Target, a bacterial cytoplasmic protein: MWGRKSVEKAHAHCRNNRVALSRSDVCGCFYCLAIYSPSAITEWTDYDDSALCPKCGIDSVLAEDSGYPITKVFLTRMYARWFAIVHRVDGGQS

Starting design, an 89-residue minibinder: PSEEIKRRIREIFERLRRAAESESVPKEDILADIMNFKLLLHMLGVEPKDPIYEEIYRFRRAAEKEDYRRMREIQESELRSYVEEVLAR

The two are predicted to dock like this:
């Protein structure tokens, strides 16, 4: 269902996502792969309109209202596409 | 450590410069580089309110519009100065 084209299109939805988050029950970060309630978000960037992940501080949060699945599988594919240049081994954990 | 992160920041900044000059890099790859640039600044400890992020925002908006002349202008002005200052810390 969710292919390469969806991963490309979903990227824009981590920007200026304050409204989408306000209408969502769940969101997730495609850098650290954490999934949580939008109520956990306390910091913003881009003139207070783009969320910073409360777990890792990166502006890579997708709201469910964006229309993309907030699942570990989809977020992992987003990570692979958008963060391939910056990655590291966690010493065998996770 | 911070020296490795600074080296990666230099590399991405240079890659973004070349993308603006060549006008041949896919927009999505430029946007990925911009996101990784911000990630590296965060890892180096640059505060979210640092003025460098305002310049990166302007660069991203130009990239979204494929406004390569504007991207080159931003790269050669305030953004370059902020990057050099961050790398000197």
């Amino acid at each position: 269902m969710w292919g390469r084209k969806s991963v490309e299109k979903a990227h824009a939805h981590c920007r200026n996502n304050r409204v989408a988050l306000s209408r969502s029950d769940v969101c997730g970060c495609f850098y650290c792969l954490a999934i949580y309630s939008p109520s956990a978000i306390t910091e913003w960037t881009d003139y207070d309109d783009s969320a910073l992940c409360p777990k890792c501080g990166i502006d890579s949060v997708l709201a469910e209202d964006s229309g993309y699945p907030i699942t570990k599988v989809f977020l992992t594919r987003m990570y692979a596409r958008w963060f391939a240049i910056v990655h590291r081994v966690d010493g065998g954990q996770s | 450590p911070s020296e490795e992160i600074k080296r990666r920041i230099r590399e991405i900044f240079e890659r973004l410069r070349r993308a603006a000059e060549s006008e041949s890099v896919p927009k999505e790859d430029i946007l990925a580089d911009i996101m990784n640039f911000k990630l590296l600044l965060h890892m180096l400890g640059v505060e979210p309110k640092d003025p460098i992020y305002e310049e990166i925002y302007r660069f991203r908006r130009a990239a979204e519009k494929e406004d390569y002349r504007r991207m080159r202008e931003i790269q050669e002005s305030e953004l370059r100065s902020y990057v050099e200052e961050v790398l000197a810390r």

The binder's second helix lies across a largely hydrophobic target patch that includes Phe30, Tyr31, Ile58, Trp82, Phe83 and Val86. Its third helix meets target loops bearing Arg15 and Asp46. All structures and effects on binding described here are computed predictions, not laboratory measurements. Each round makes swaps in the incumbent, the best binder so far, and residues belong to the binder unless assigned to the target.

## Round 1: Leu39

The first swap puts lysine in place of Leu39, which rests against target Tyr31, Ile58, Phe83 and Val86. Predicted affinity is lower. Lysine hydrogen-bonds to the backbone of target Phe83 but loses target Ile58 and Val86, and its charge probably suits this greasy patch poorly.

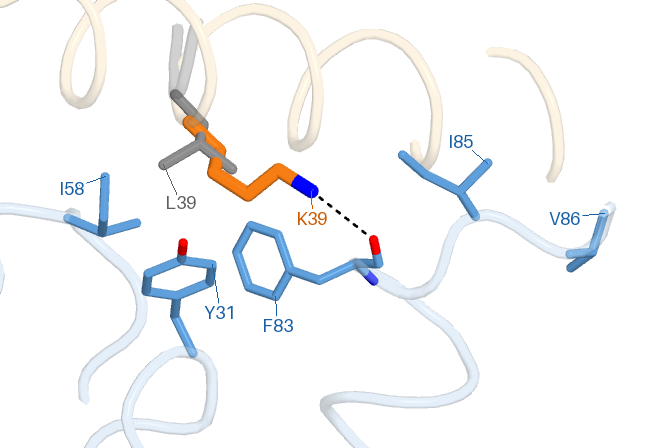
Lysine (orange) in place of Leu39 (gray), with target Tyr31, Ile58, Phe83 and Val86 in blue. Here and below, any dashes link polar atoms that lie close in one sampled model; the text counts only contacts that most of the models share.

## Round 2: Ala32 and Met35

Valine goes in place of both Ala32, which touches target Trp82, and Met35, which touches target His11, Phe30 and Phe83. The modelled interface deteriorates sharply, leaving no reliable binding arrangement. Branched valine may crowd position 32 or fall short at 35; the pair cannot separate these effects.

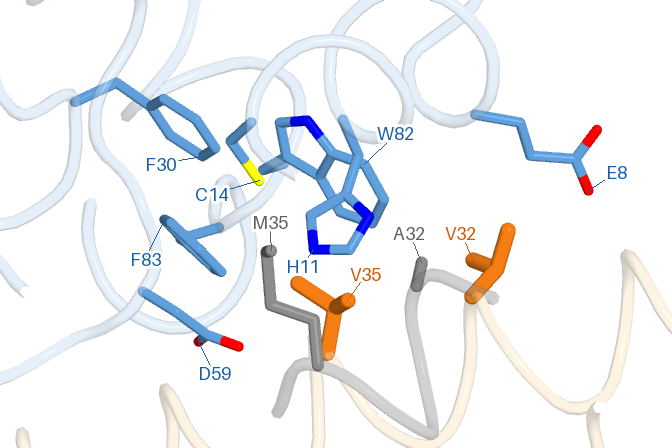
Valines in place of Ala32 and Met35, near target His11, Phe30, Trp82 and Phe83.

## Round 3: Met35

Alanine in place of Met35 shortens the side chain that meets target His11, Phe30 and Phe83. Predicted binding is greatly reduced, and the binder's placement becomes uncertain. Methionine's reach among these rings appears central to the interface.

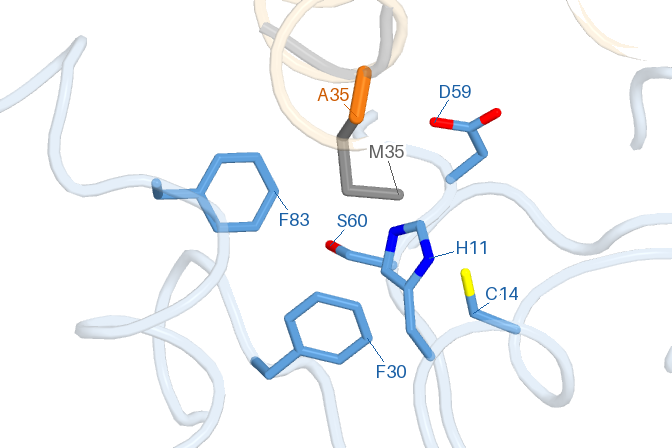
Alanine in place of Met35, overlaid on the incumbent's pose near target His11, Phe30 and Phe83.

## Round 4: Leu39

Phenylalanine in place of Leu39 brings a ring to the spot facing target Tyr31, Ile58, Phe83 and Val86. The swap is predicted to be harmful. No dependable complex emerges, which suggests that shape matters here as well as hydrophobicity.

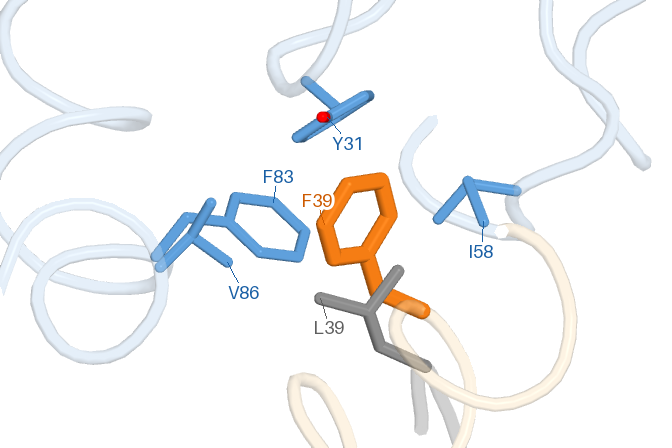
Phenylalanine in place of Leu39, with target Tyr31, Ile58, Phe83 and Val86.

## Round 5: Asp29

This round puts alanine in place of Asp29, the second helix's salt-bridge partner for target Arg81. Predicted binding is essentially unchanged, and the incumbent stays. Alanine makes no stable target contact, so the bridge seems dispensable.

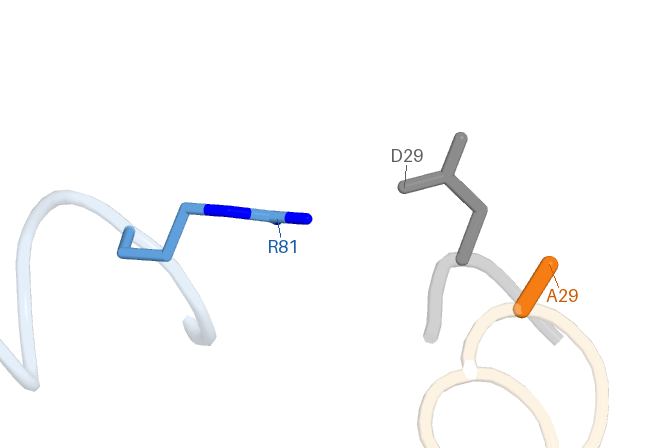
Alanine in place of Asp29, beside target Arg81.

## Round 6: Asp29

Glutamate in place of Asp29 lengthens the acid that pairs with target Arg81. Predicted affinity is about the same, and the swap is not kept. The bridge disappears despite the retained charge, again suggesting that it adds little.

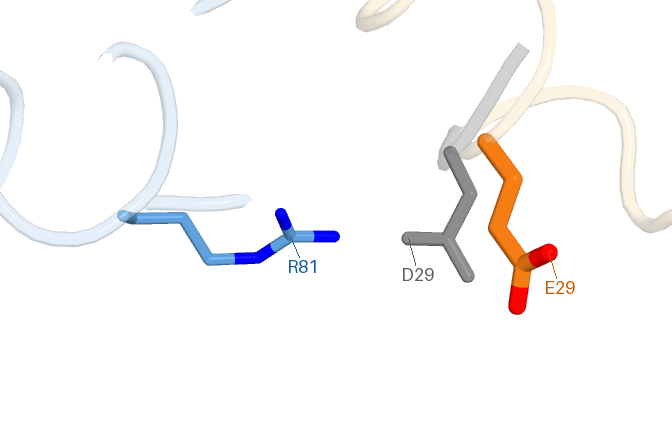
Glutamate in place of Asp29, beside target Arg81.

## Round 7: Glu64

On the third helix, lysine in place of Glu64 reverses a charge that pairs with target Arg15. Predicted affinity is far lower. The binder has no trustworthy placement, plausibly because repulsion replaces a salt bridge.

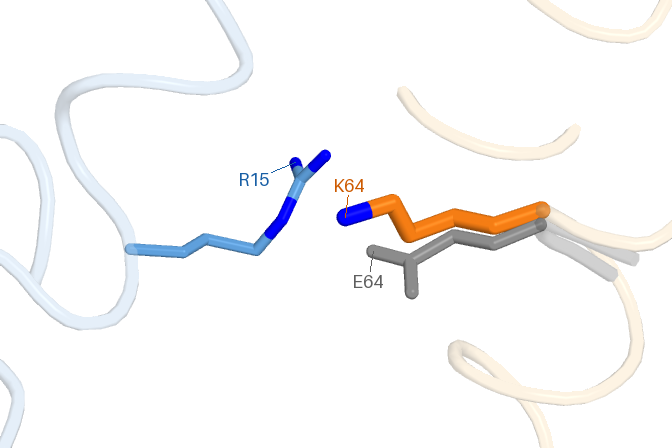
Lysine in place of Glu64, overlaid on the incumbent's pose near target Arg15.

## Round 8: Asn36

Methionine goes in place of Asn36, which hydrogen-bonds to the backbone of target Trp82 and touches target Phe83 and Val86. The modelled interface deteriorates severely, with no well-defined complex. Methionine cannot donate that hydrogen bond, which may help position the helix.

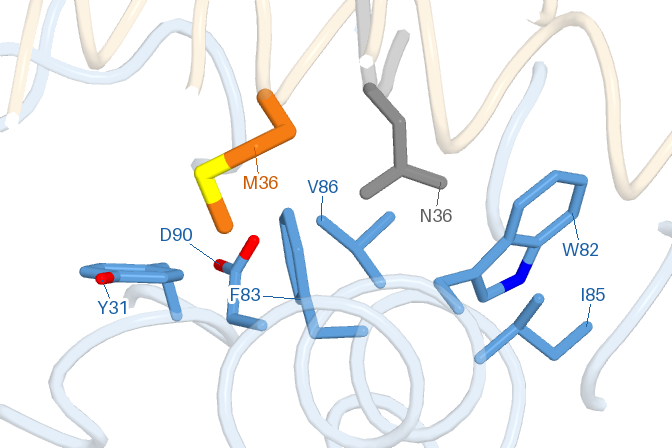
Methionine in place of Asn36, near target Trp82, Phe83 and Val86.

## Round 9: Ile74

Valine in place of Ile74 trims a fourth-helix residue with no lasting target contact. Predicted binding is improved, and this design becomes the incumbent. Valine also stays off the target, while Arg8 gains contact with target Ile85. A shift in helix packing is possible, but the contacts establish no cause.

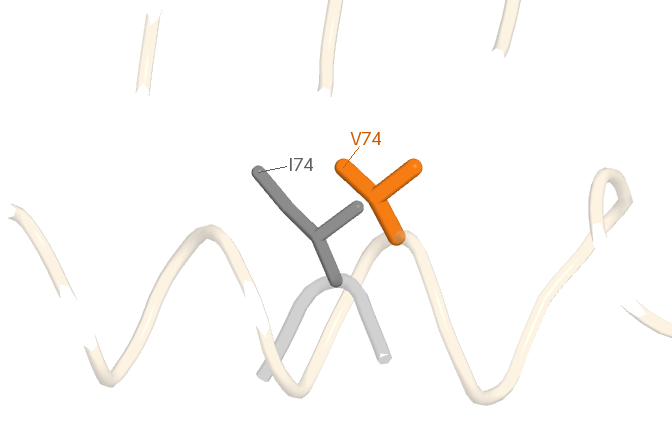
Valine in place of Ile74, with no target residue close enough to show.

## Round 10: Glu4 and Tyr57

Isoleucine goes in place of Glu4, which grazes target Gln93, and asparagine in place of Tyr57, which lies against target Asp46 and Tyr47. Predicted binding is roughly unchanged, and neither swap is retained. Ile4 makes no stable contact, while Asn57 and Glu54 hydrogen-bond to target Thr45 and Asp46. Lost packing against target Leu52, Gly57 and Ile58 may offset those gains.

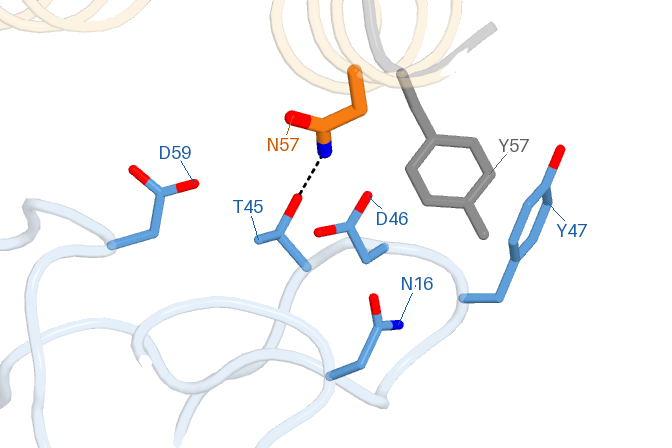
Asparagine in place of Tyr57, near target Thr45, Asp46 and Tyr47.

## Round 11: Met35 and Leu39

Tyrosine in place of Met35 accompanies methionine in place of Leu39. Between them, the old residues cover target His11, Tyr31, Ile58 and Phe83. The pair is predicted to be very harmful and yields no convincing docked structure. Tyrosine may be too bulky, though either swap could be responsible.

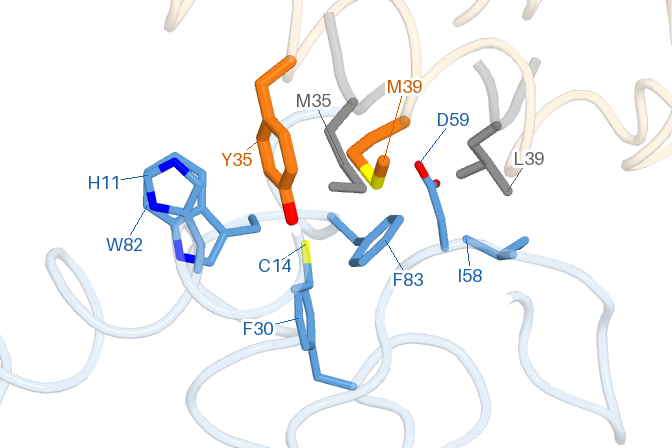
Tyrosine in place of Met35 and methionine in place of Leu39, near target His11, Ile58 and Phe83.

## Round 12: Glu47 and Glu54

Lysine goes in place of Glu47, a loop residue without stable target contact, and aspartate in place of Glu54, which leans on target Tyr47. Predicted affinity is higher, so both swaps join the incumbent. Lys47 finds no steady partner, Asp54 only brushes target Tyr47, and Arg8 loses target Ile85. These contacts do not explain the gain.

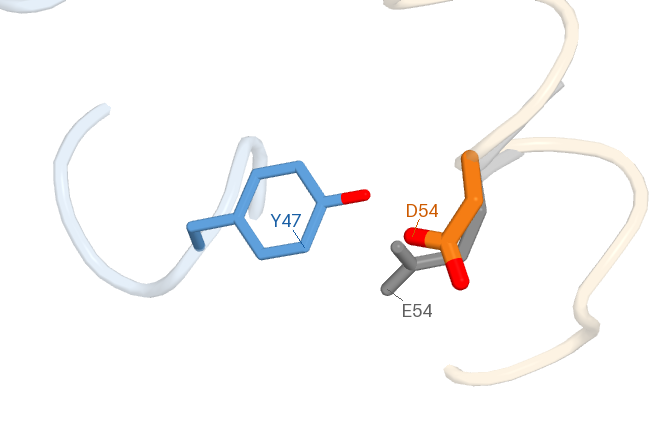
Aspartate in place of Glu54, beside target Tyr47.

## Round 13: Asp54 and Glu64

Histidine in place of Asp54, which skims target Tyr47, comes with glutamine in place of Glu64, the partner of target Arg15. Predicted binding is reduced. His54 packs and hydrogen-bonds with target Tyr47, but Gln64 scarcely reaches target Arg15. The lost salt bridge is a plausible cause, consistent with round 7, although neither swap is tested alone.

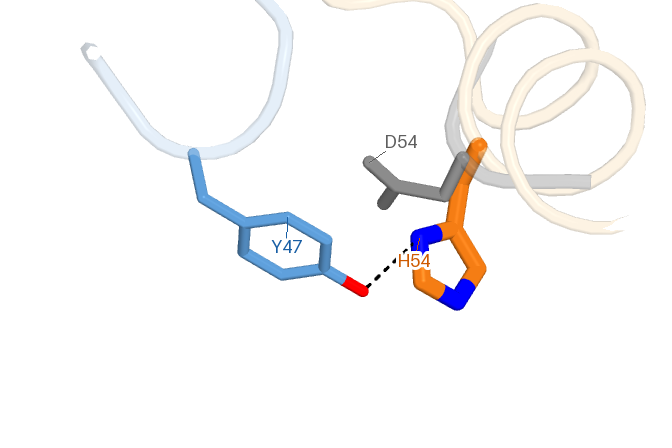
Histidine in place of Asp54, beside target Tyr47.

## Round 14: Arg8

On the first helix, glutamine goes in place of Arg8, which touches target Val89. The swap is predicted to be harmless but brings no clear gain, so the incumbent stands. Glutamine only grazes target Val86, suggesting that this edge contributes little.

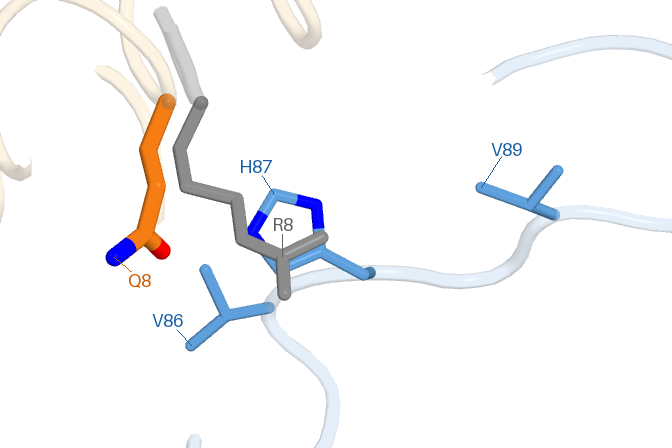
Glutamine in place of Arg8, near target Val86, His87 and Val89.

## Round 15: His42

Methionine goes in place of His42, which hydrogen-bonds to the backbone of target Cys56 and sits against target Gly57 and Ile58. Predicted affinity is much lower. Only the contact with target Ile58 survives, so histidine's polar ring probably secures this loop in a way methionine cannot.

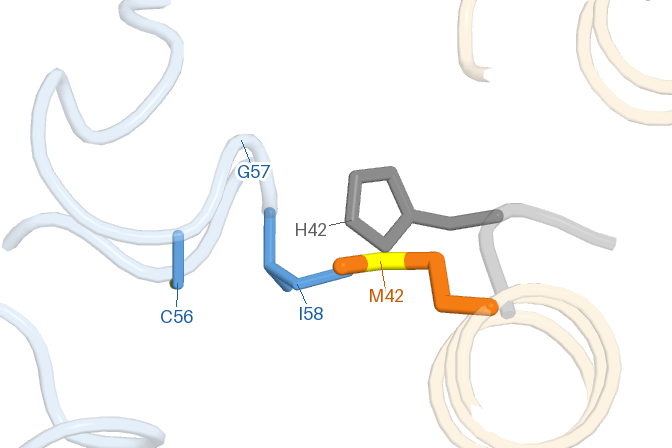
Methionine in place of His42, with target Cys56, Gly57 and Ile58.

## Round 16: Arg60

Glutamate in place of Arg60 changes a residue that forms a salt bridge with target Asp46 and lies against the like-charged target Arg15. The modelled interface improves greatly, giving a new incumbent. Glu60 bridges to target Arg15, likely turning repulsion into attraction. Glu28, Leu31 and Lys38 also gain packing against target Glu8, Trp82 and Asp59, respectively, while Tyr57 loses target Tyr47.

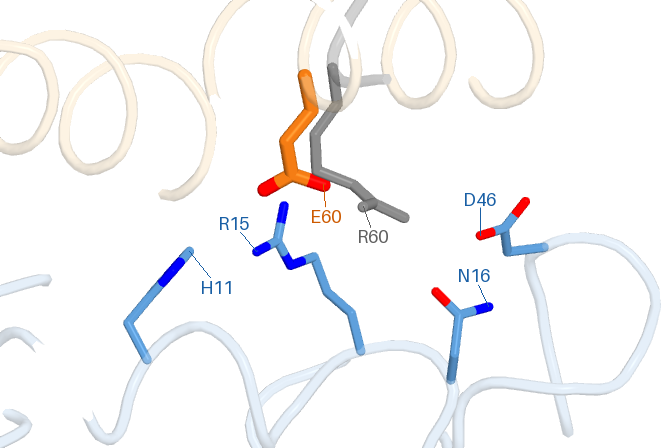
Glutamate in place of Arg60, near target His11, Arg15, Asn16 and Asp46.

## Round 17: Glu60

Alanine in place of Glu60 removes one of the two acids paired with target Arg15. Predicted binding is reduced, and glutamate stays. Alanine has no persistent target contact, which suggests that the acid contributes its own attraction beyond relieving arginine's repulsion.

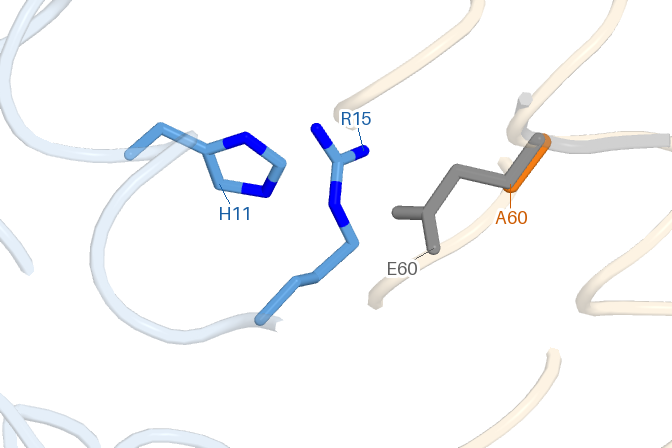
Alanine in place of Glu60, near target His11 and Arg15.

## The final design

The best design comes from round 16 and carries Lys47, Asp54, Glu60 and Val74. Its interface is confidently modelled, and its predicted affinity is far higher than that of the starting design.

Final sequence: PSEEIKRRIREIFERLRRAAESESVPKEDILADIMNFKLLLHMLGVKPKDPIYDEIYRFERAAEKEDYRRMREVQESELRSYVEEVLAR

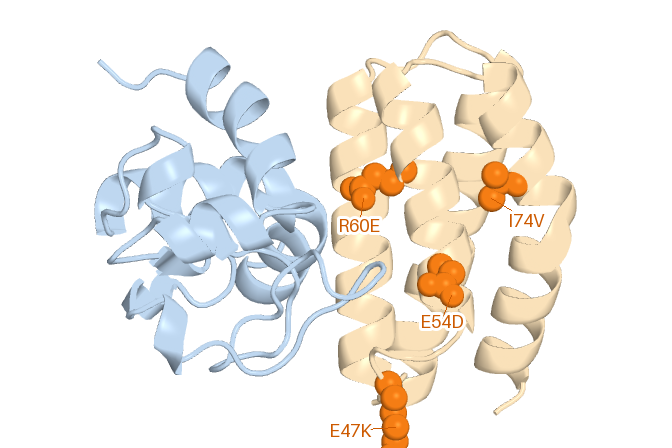
The final complex, with the target pale blue, the binder pale orange and side chains that differ from the start as orange spheres.

## What the target wants

The predictions favor a helix with closely fitted hydrophobic side chains: methionine at 35 among target His11, Phe30 and Phe83, and leucine at 39 against target Tyr31, Ile58, Phe83 and Val86. Alongside these, they favor Asn36 and His42, which hydrogen-bond to the target backbone at Trp82 and Cys56. On the neighboring helix, they favor acids at both 60 and 64, facing target Arg15.

The side chains at 8 and 29 appear less important. Val74 and the Lys47–Asp54 pair improve predicted binding for unclear reasons. The predictions argue against shortening Met35, placing lysine or phenylalanine at 39, trading either backbone hydrogen bond for a hydrophobic side chain, and presenting positive charge to target Arg15.